# Mutating a minibinder against an HK97 gp10 family phage protein

The target, an HK97 gp10 family phage protein from Hyphomicrobiales: MARSDNAEFRRRLARLPKAIRDQVSAAIAKDADEWVRLSRAIAPKDPEDGTPLHDSIRHHETDTGGQVVRAGGEATTKPSAGGPFDYAVGQEFGTVNSPAQPFFWPAYRLLKKKFLSRRRSALNKAVKDFNNGR

The starting design, a 67-residue minibinder: DFEKKFEEFSEKMDKKMEENYEEQKEEQKKNGKGALSEQKPSPLYIDENGNLKFVADPSPLFDYLKQ

The predicted pose of the binder on its target:
Amino acid sequence: MARSDNAEFRRRLARLPKAIRDQVSAAIAKDADEWVRLSRAIAPKDPEDGTPLHDSIRHHETDTGGQVVRAGGEATTKPSAGGPFDYAVGQEFGTVNSPAQPFFWPAYRLLKKKFLSRRRSALNKAVKDFNNGR
Amino acid sequence: DFEKKFEEFSEKMDKKMEENYEEQKEEQKKNGKGALSEQKPSPLYIDENGNLKFVADPSPLFDYLKQ
């Protein structure tokens, strides 16, 4: 058996998981961006306080090619009797003194079919490209 | 085949995410503090500083596709 032909075939097979990872990671990044934008649009704004909740909604890439989508942070976190309290969490889930006004999860629910479709297309493209390159 | 496994994973993940959301909502109603610092498989959690986070990591999907 020719070692060079066998080695090239093995290199192509090893690239399939990377090709899938790259395509799905790109889709996840687009999904994260849309989730952030819609959450920001839903999030309540107080013109007297600026937009710390809106600005706290953001995403960043992970070391594994995924995304963290987050709401809250230092600008929305204040001391409380139970320790630091992020009022982005209080906004989403409510507090003993205030009803919930969700902004984060409704954005997910409105977009989740689109996220599924984009990730499915990315997976299918990666597999199709691999099959064509064999 | 990958497409069937992708659909299975996506349905399981959606159910898990809705369950995690309801768990966080219940915990917030009690004391307003996240308690999931040791429950690392959850994609939706409140970290040790109380920040709401969602992690979209493709690694669990890839592990599922390899089965």

All structures and binding effects here are model predictions, and experiments might show otherwise.

The binder met the target in three places. Its first helix lay across a helical face that included target Phe93, Trp105 and Leu123, flanked by arginines and lysine. Its second strand paired with the target strand running from Gln67 to Ala71. Its second helix rested near target Ile20, Arg21 and Val24. Each variant was compared with its parent, the best design up to that point.

## 1. Ala56 to valine

With valine in place of Ala56, in the binder's second strand, the affinity forecast was flat. Both residues made a backbone hydrogen bond with target Gln67, and the larger valine also reached target Ile28. Elsewhere, binder Phe54 gained contact with target Trp105, while binder Asn51 lost its hydrogen bond to target Gly73. The starting design remained the parent.

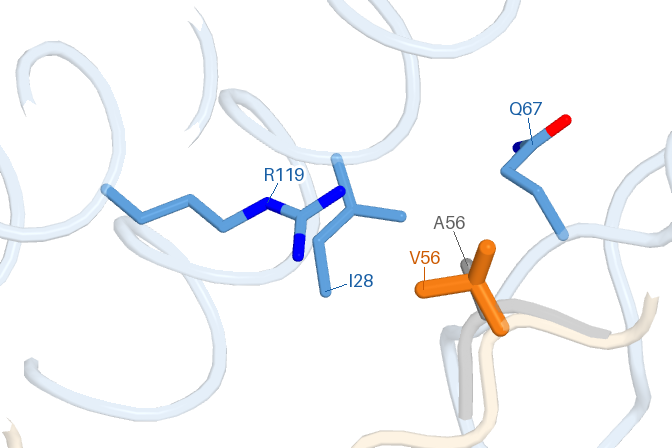
Valine in place of Ala56 near target Ile28 and Gln67, with the old side chain gray, the new one orange and target residues blue. Here and below, any dashes link polar atoms that lie close in one sampled model; the discussion ignores those that don't recur across predictions.

## 2. Lys53 to aspartate

Aspartate in place of Lys53, on the same strand, was predicted to be neutral for binding. The lysine had lain against target Arg70, positive beside positive. Aspartate turned that into a salt bridge and touched target Val68 too. Exposed ion pairs compete with water, which may explain the lack of benefit. The mutation was not kept.

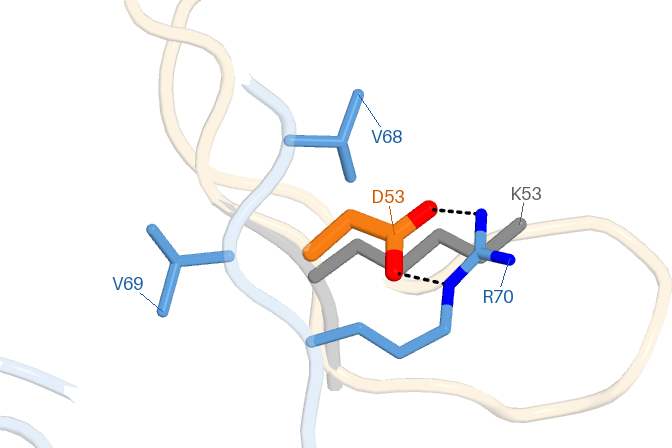
Aspartate in place of Lys53, with target Val68, Val69 and Arg70.

## 3. Phe6, Gln28 and Phe62

The model said that leucine in place of Phe6, asparagine in place of Gln28 and leucine in place of Phe62 together left the interface about as strong as before. Leu6 kept the phenylalanine's partners, target Leu116, Arg119, Arg120 and Leu123. The shorter Asn28 held target Phe93, lost Val89 and hydrogen-bonded to the Gly94 backbone. Leu62 retained target Ile20 and Arg21 but not Val24. Gains and losses could have cancelled, and the parent stayed.

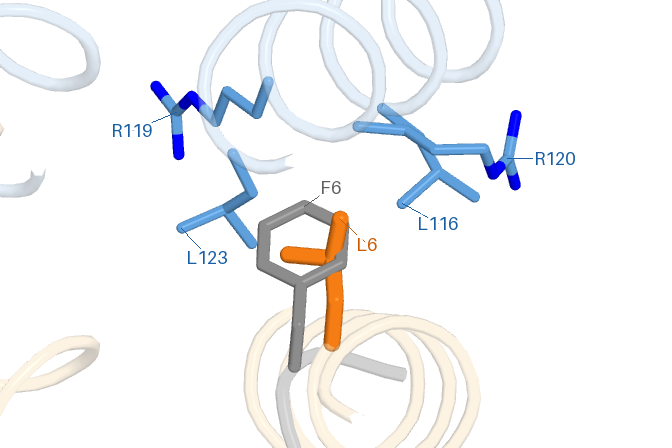
Leucine in place of Phe6, with target Leu116, Arg119, Arg120 and Leu123.

## 4. Phe6, Leu52 and Phe62

For tyrosine in place of Phe6, lysine in place of Leu52 and tryptophan in place of Phe62, predicted binding was lower. The model could not place this binder confidently, so its contacts were unknown. Leu52 had nestled against target Phe93 and Phe104, where a charge could be costly, but either enlarged ring might also have fitted poorly. All three mutations were dropped.

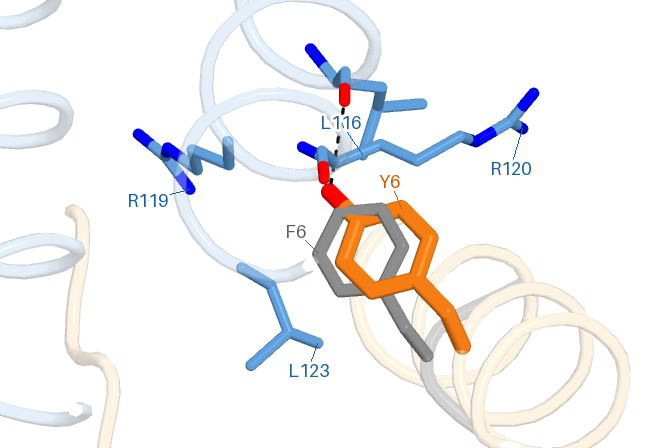
Tyrosine in place of Phe6, with target Leu116, Arg119, Arg120 and Leu123.

## 5. Glu22 to lysine

With lysine in place of Glu22, in the first helix, the binder was expected to hold the target much as before. The glutamate had only grazed target Arg109, and lysine found no lasting partner. A few contacts faded elsewhere, but this position seemed too peripheral in this parent for charge reversal to matter. Glu22 stayed.

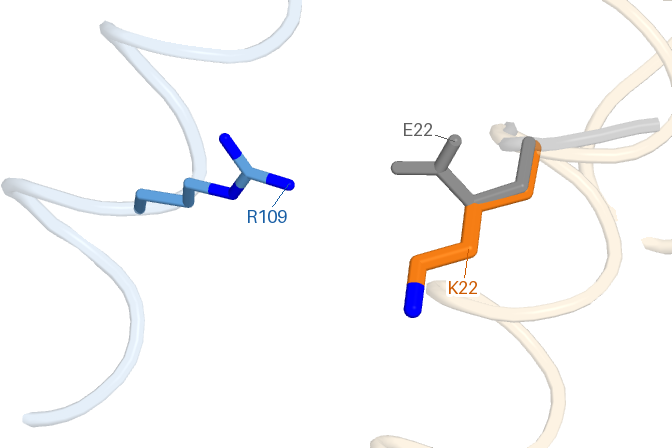
Lysine in place of Glu22, with target Arg109.

## 6. Asn51 to aspartate

The sequence with aspartate in place of Asn51, in the second strand, bound with about the same computed tightness. A hydrogen bond to target Arg70 became a salt bridge, and the bond to the target's Gly73 backbone survived. The new charge also sat near target Asp86, so repulsion may have offset attraction. The parent was unchanged.

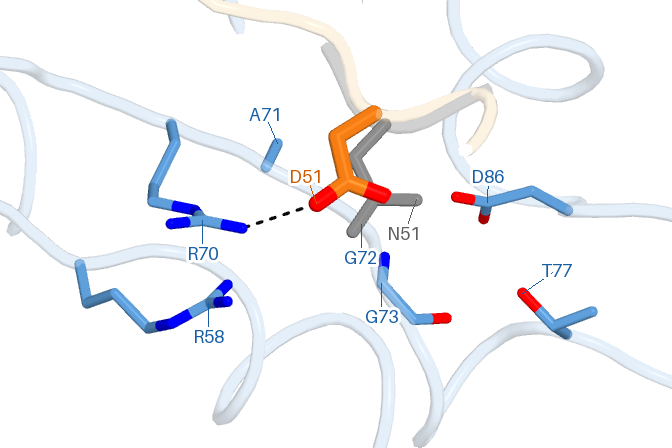
Aspartate in place of Asn51, with target Arg70, Gly73 and Asp86.

## 7. Phe2, Tyr21 and Pro58

With aspartate in place of Phe2, lysine in place of Tyr21 and methionine in place of Pro58, the affinity forecast fell sharply. No reliable complex emerged. In the parent, Phe2 had touched target Leu16, Ile20, Leu123 and Val127. Tyr21 had hydrogen-bonded to target Glu92 and leaned on Phe93 and Trp105, while Pro58 had fitted against target Ile28, Gly65 and Gly66. Charging two packing positions was a plausible cause, though the proline's loss could have contributed. The variant was discarded.

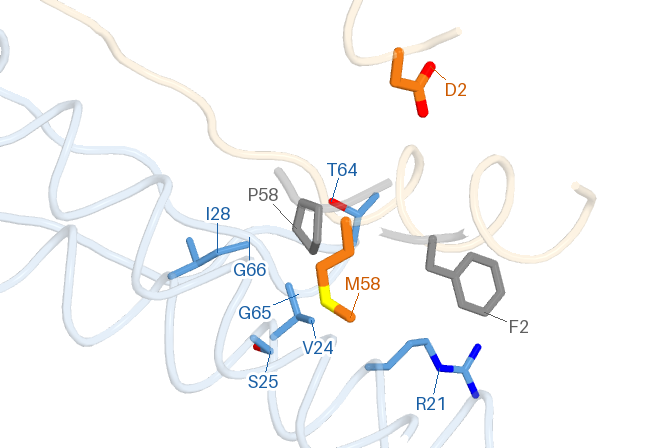
Methionine in place of Pro58 and aspartate in place of Phe2, with target residues including Val24, Ile28 and Gly65.

## 8. Tyr21, Asn51 and Phe54

Glutamate in place of Tyr21, lysine in place of Asn51 and leucine in place of Phe54 were jointly predicted to be unfavorable for binding. The binder's position was uncertain. Judging from the parent, glutamate would have faced target Glu92 and lysine target Arg70, both like-charge pairings. Leucine also removed a ring that had rested on target Trp35 and Phe104. The effects could not be separated, and none of the mutations was kept.

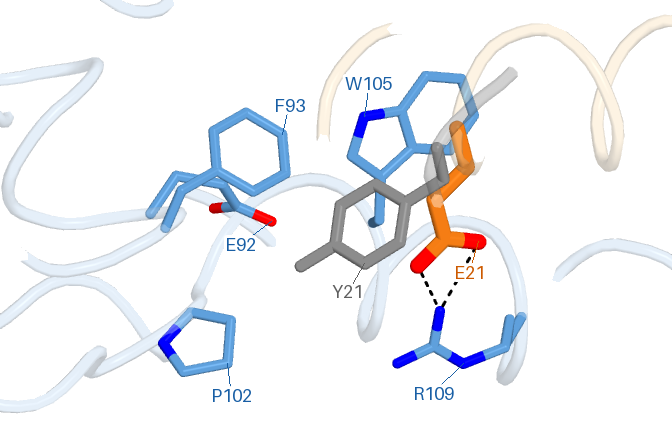
Glutamate in place of Tyr21, with target Glu92, Phe93 and Trp105.

## 9. Glu18 to aspartate

According to the model, aspartate in place of Glu18, midway along the first helix, preserved the strength of the interface. Glutamate had touched and hydrogen-bonded to target Trp105 and formed salt bridges with Arg109 and Lys112. The shorter aspartate kept only the Arg109 bridge, suggesting that the other interactions were dispensable. The parent carried on.

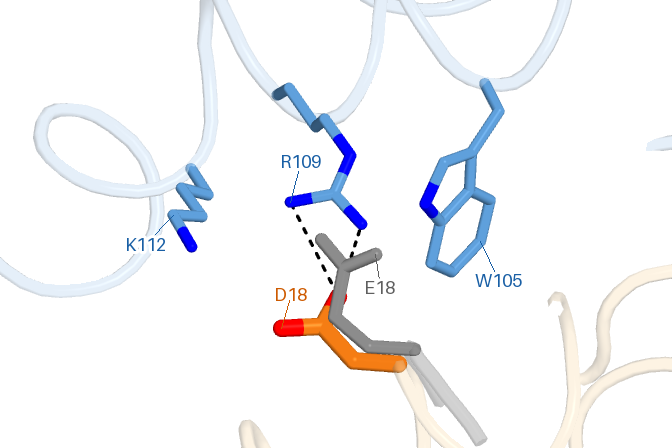
Aspartate in place of Glu18, with target Trp105, Arg109 and Lys112.

## 10. Ile46 to tryptophan

For tryptophan in place of Ile46, in the first strand, modelled binding held steady. Isoleucine had touched target Val89, and the broad indole ring reached both Val89 and Phe93. There was apparently room for it, but the contacts did not explain why it brought no gain. Ile46 was retained.

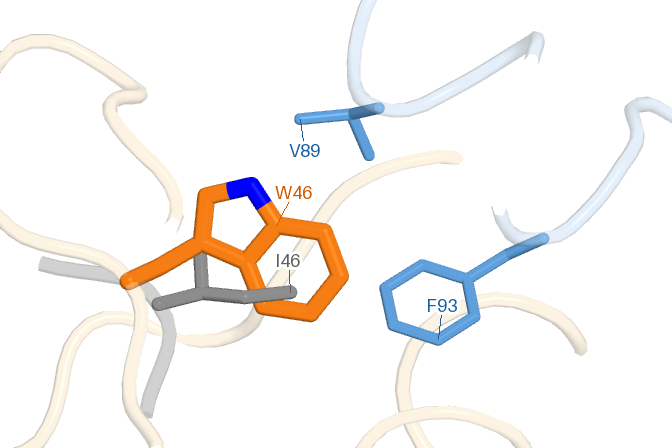
Tryptophan in place of Ile46, with target Val89 and Phe93.

## 11. Glu18, Lys33 and Gly50

With tryptophan in place of Glu18, serine in place of Lys33 and lysine in place of Gly50, the binder was expected to bind less avidly. It found no dependable docking arrangement. Lys33, in a loop, and Gly50, near the start of the second strand, had only brushed the target. Tryptophan may have crowded target Trp105, or losing glycine may have strained the binder's backbone. The set was rejected.

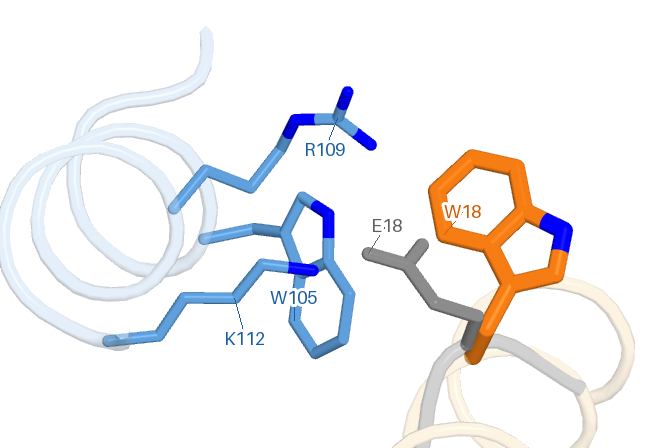
Tryptophan in place of Glu18, with target Trp105, Arg109 and Lys112.

## 12. Glu3, Met17 and Glu18

The sequence with aspartate in place of Glu3, isoleucine in place of Met17 and leucine in place of Glu18 bound about as tightly in the prediction. Where Glu3 had hardly engaged, Asp3 formed a salt bridge with target Arg120 and a hydrogen bond with Asn124. Ile17 kept methionine's contacts with target Trp105 and Tyr108. Leu18 still touched Trp105 but surrendered all its polar interactions, so charge there seemed optional, unless the other mutations compensated. The parent stood.

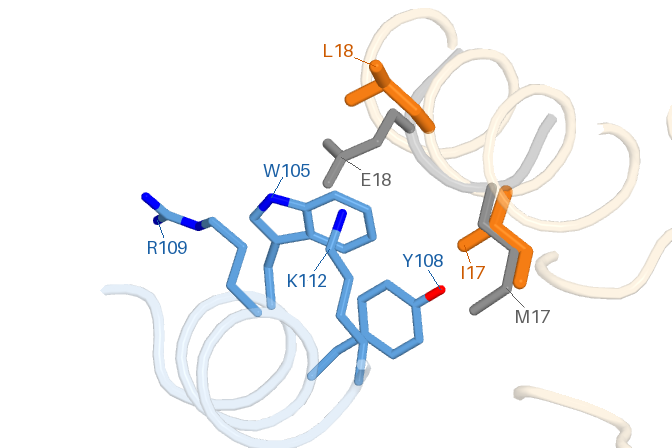
Leucine in place of Glu18 and isoleucine in place of Met17, with target Trp105, Tyr108, Arg109 and Lys112.

## 13. Phe62 to leucine

With leucine alone in place of Phe62, in the second helix, the affinity forecast rose. Leucine kept target Ile20 and Arg21 and exchanged Val24 for Pro17, while binder Pro58 picked up target Arg21 and Val24. The smaller hydrophobic side chain may have let this helix settle better. In variant 3, the accompanying mutations had perhaps masked that benefit. This variant became the parent.

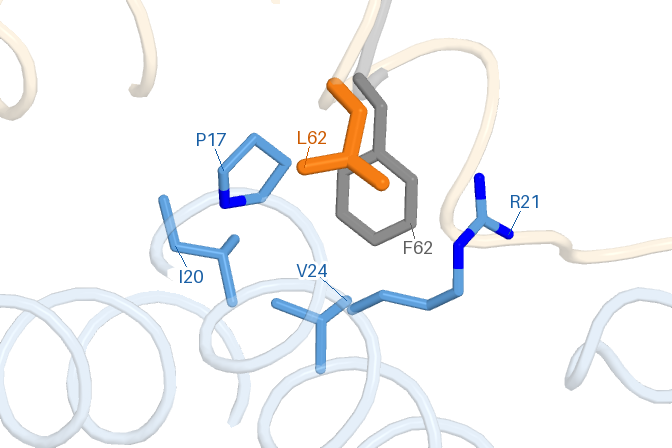
Leucine in place of Phe62, with target Pro17, Ile20, Arg21 and Val24.

## 14. Gln28 to phenylalanine

Phenylalanine in place of Gln28, late in the first helix, was computed to favor binding. Glutamine had lain against target Val89 and Phe93, and the ring kept both while adding Gly90. An aromatic face probably suited this nonpolar patch better than an amide, especially as glycine leaves room for a close approach. Phe28 joined Leu62 in the new parent.

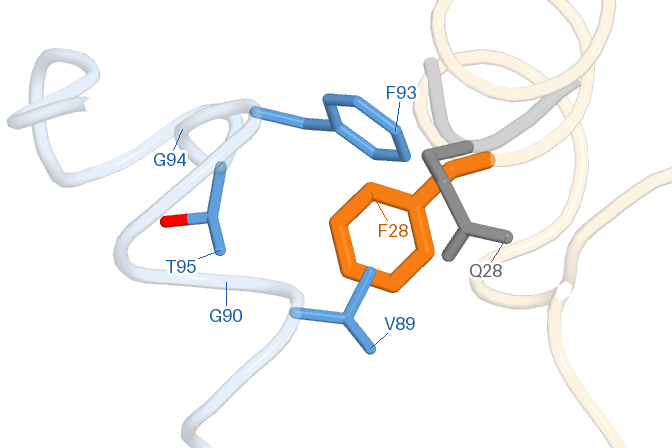
Phenylalanine in place of Gln28, with target Val89, Gly90 and Phe93.

## 15. Phe2, Met17 and Glu23

The model said that leucine in place of Phe2, alanine in place of Met17 and lysine in place of Glu23 together strengthened the interface. The mutated residues' own contacts did not explain this. Phe2 had rested on target Leu16 and Val127, whereas Leu2 only skimmed Leu123 and Val127. Ala17 kept target Trp105 but lost Tyr108, and neither residue at position 23 engaged the target steadily.

Elsewhere, binder Glu22 gained a salt bridge to target Arg109, binder Phe54 reached target Trp105, and binder Asp57 hydrogen-bonded to target Thr62. The binder may have reseated slightly, though no single mutation could be credited. All three were carried forward.

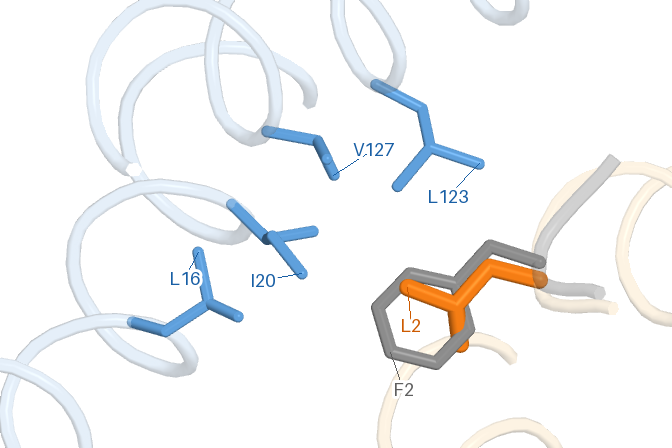
Leucine in place of Phe2, with target Leu16, Ile20, Leu123 and Val127.

## 16. Glu3 to leucine

For leucine in place of Glu3, near the binder's amino terminus, predicted binding was essentially unchanged. A glancing contact with target Asn124 became firmer packing, but a polar partner at the interface's edge probably offered leucine little. The parent kept Glu3.

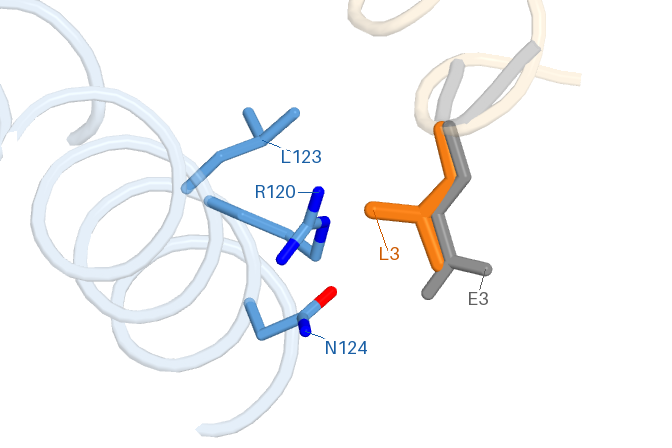
Leucine in place of Glu3, with target Arg120, Leu123 and Asn124.

## 17. Leu62 to aspartate

With aspartate in place of Leu62, the binder was expected to bind far less avidly. Aspartate made a salt bridge with target Arg21 but gave up leucine's packing on Ile20 and Arg21. Nearby, binder Pro58 lost target Val24, and binder Asp57 and Ser59 lost hydrogen bonds to target Gly66 and Arg21, respectively. The ion pair apparently could not replace the nonpolar contact that seated this helix. Leu62 stayed.

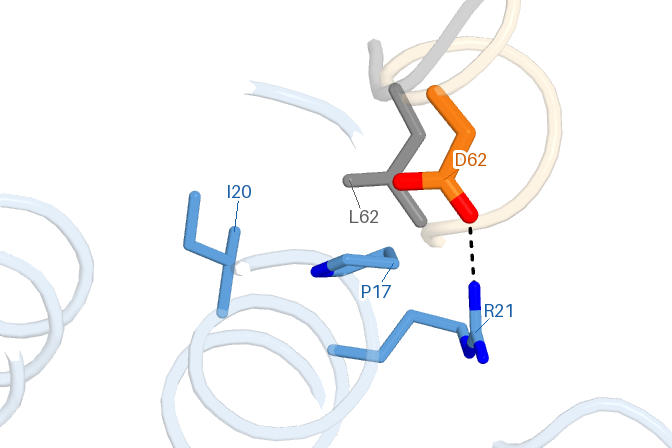
Aspartate in place of Leu62, with target Pro17, Ile20 and Arg21.

## What this target wants

The best design was variant 15: DLEKKFEEFSEKMDKKAEENYEKQKEEFKKNGKGALSEQKPSPLYIDENGNLKFVADPSPLLDYLKQ

It carried Leu2, Ala17, Lys23, Phe28 and Leu62. Its interface was modelled confidently, and its predicted binding was far better than the starting design's.

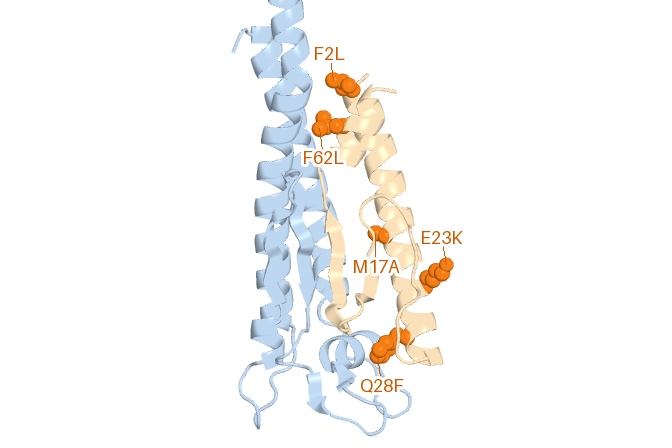
The final complex, with the target pale blue, the binder pale orange and side chains that differ from the start as orange spheres.

The predictions most clearly favored well-fitted nonpolar side chains at two binder positions. Position 28 did best with phenylalanine over target Val89, Gly90 and Phe93. Position 62, against target Ile20 and Arg21, preferred leucine to phenylalanine and strongly disfavored aspartate.

The favored design also kept hydrophobic Phe6 against target Leu116 and Leu123, Tyr21's ring and hydroxyl by target Trp105 and Glu92, and Pro58 against target Val24. Binder Leu52, Phe54 and Ala56 paired with the target's strand through their backbones, with the first two side chains covering target Phe104. These positions appeared to carry much of the interface, although most were changed only in combinations.

The predictions gave little reward for new salt bridges at binder positions 51 and 53, or for extra hydrophobic contact at 3, 46 and 56. They favored keeping charge away from the packing positions: variants that introduced it at 2, 21 or 52 fared worse, albeit alongside other mutations, and at 62 it was costly on its own, even with a target arginine to pair with.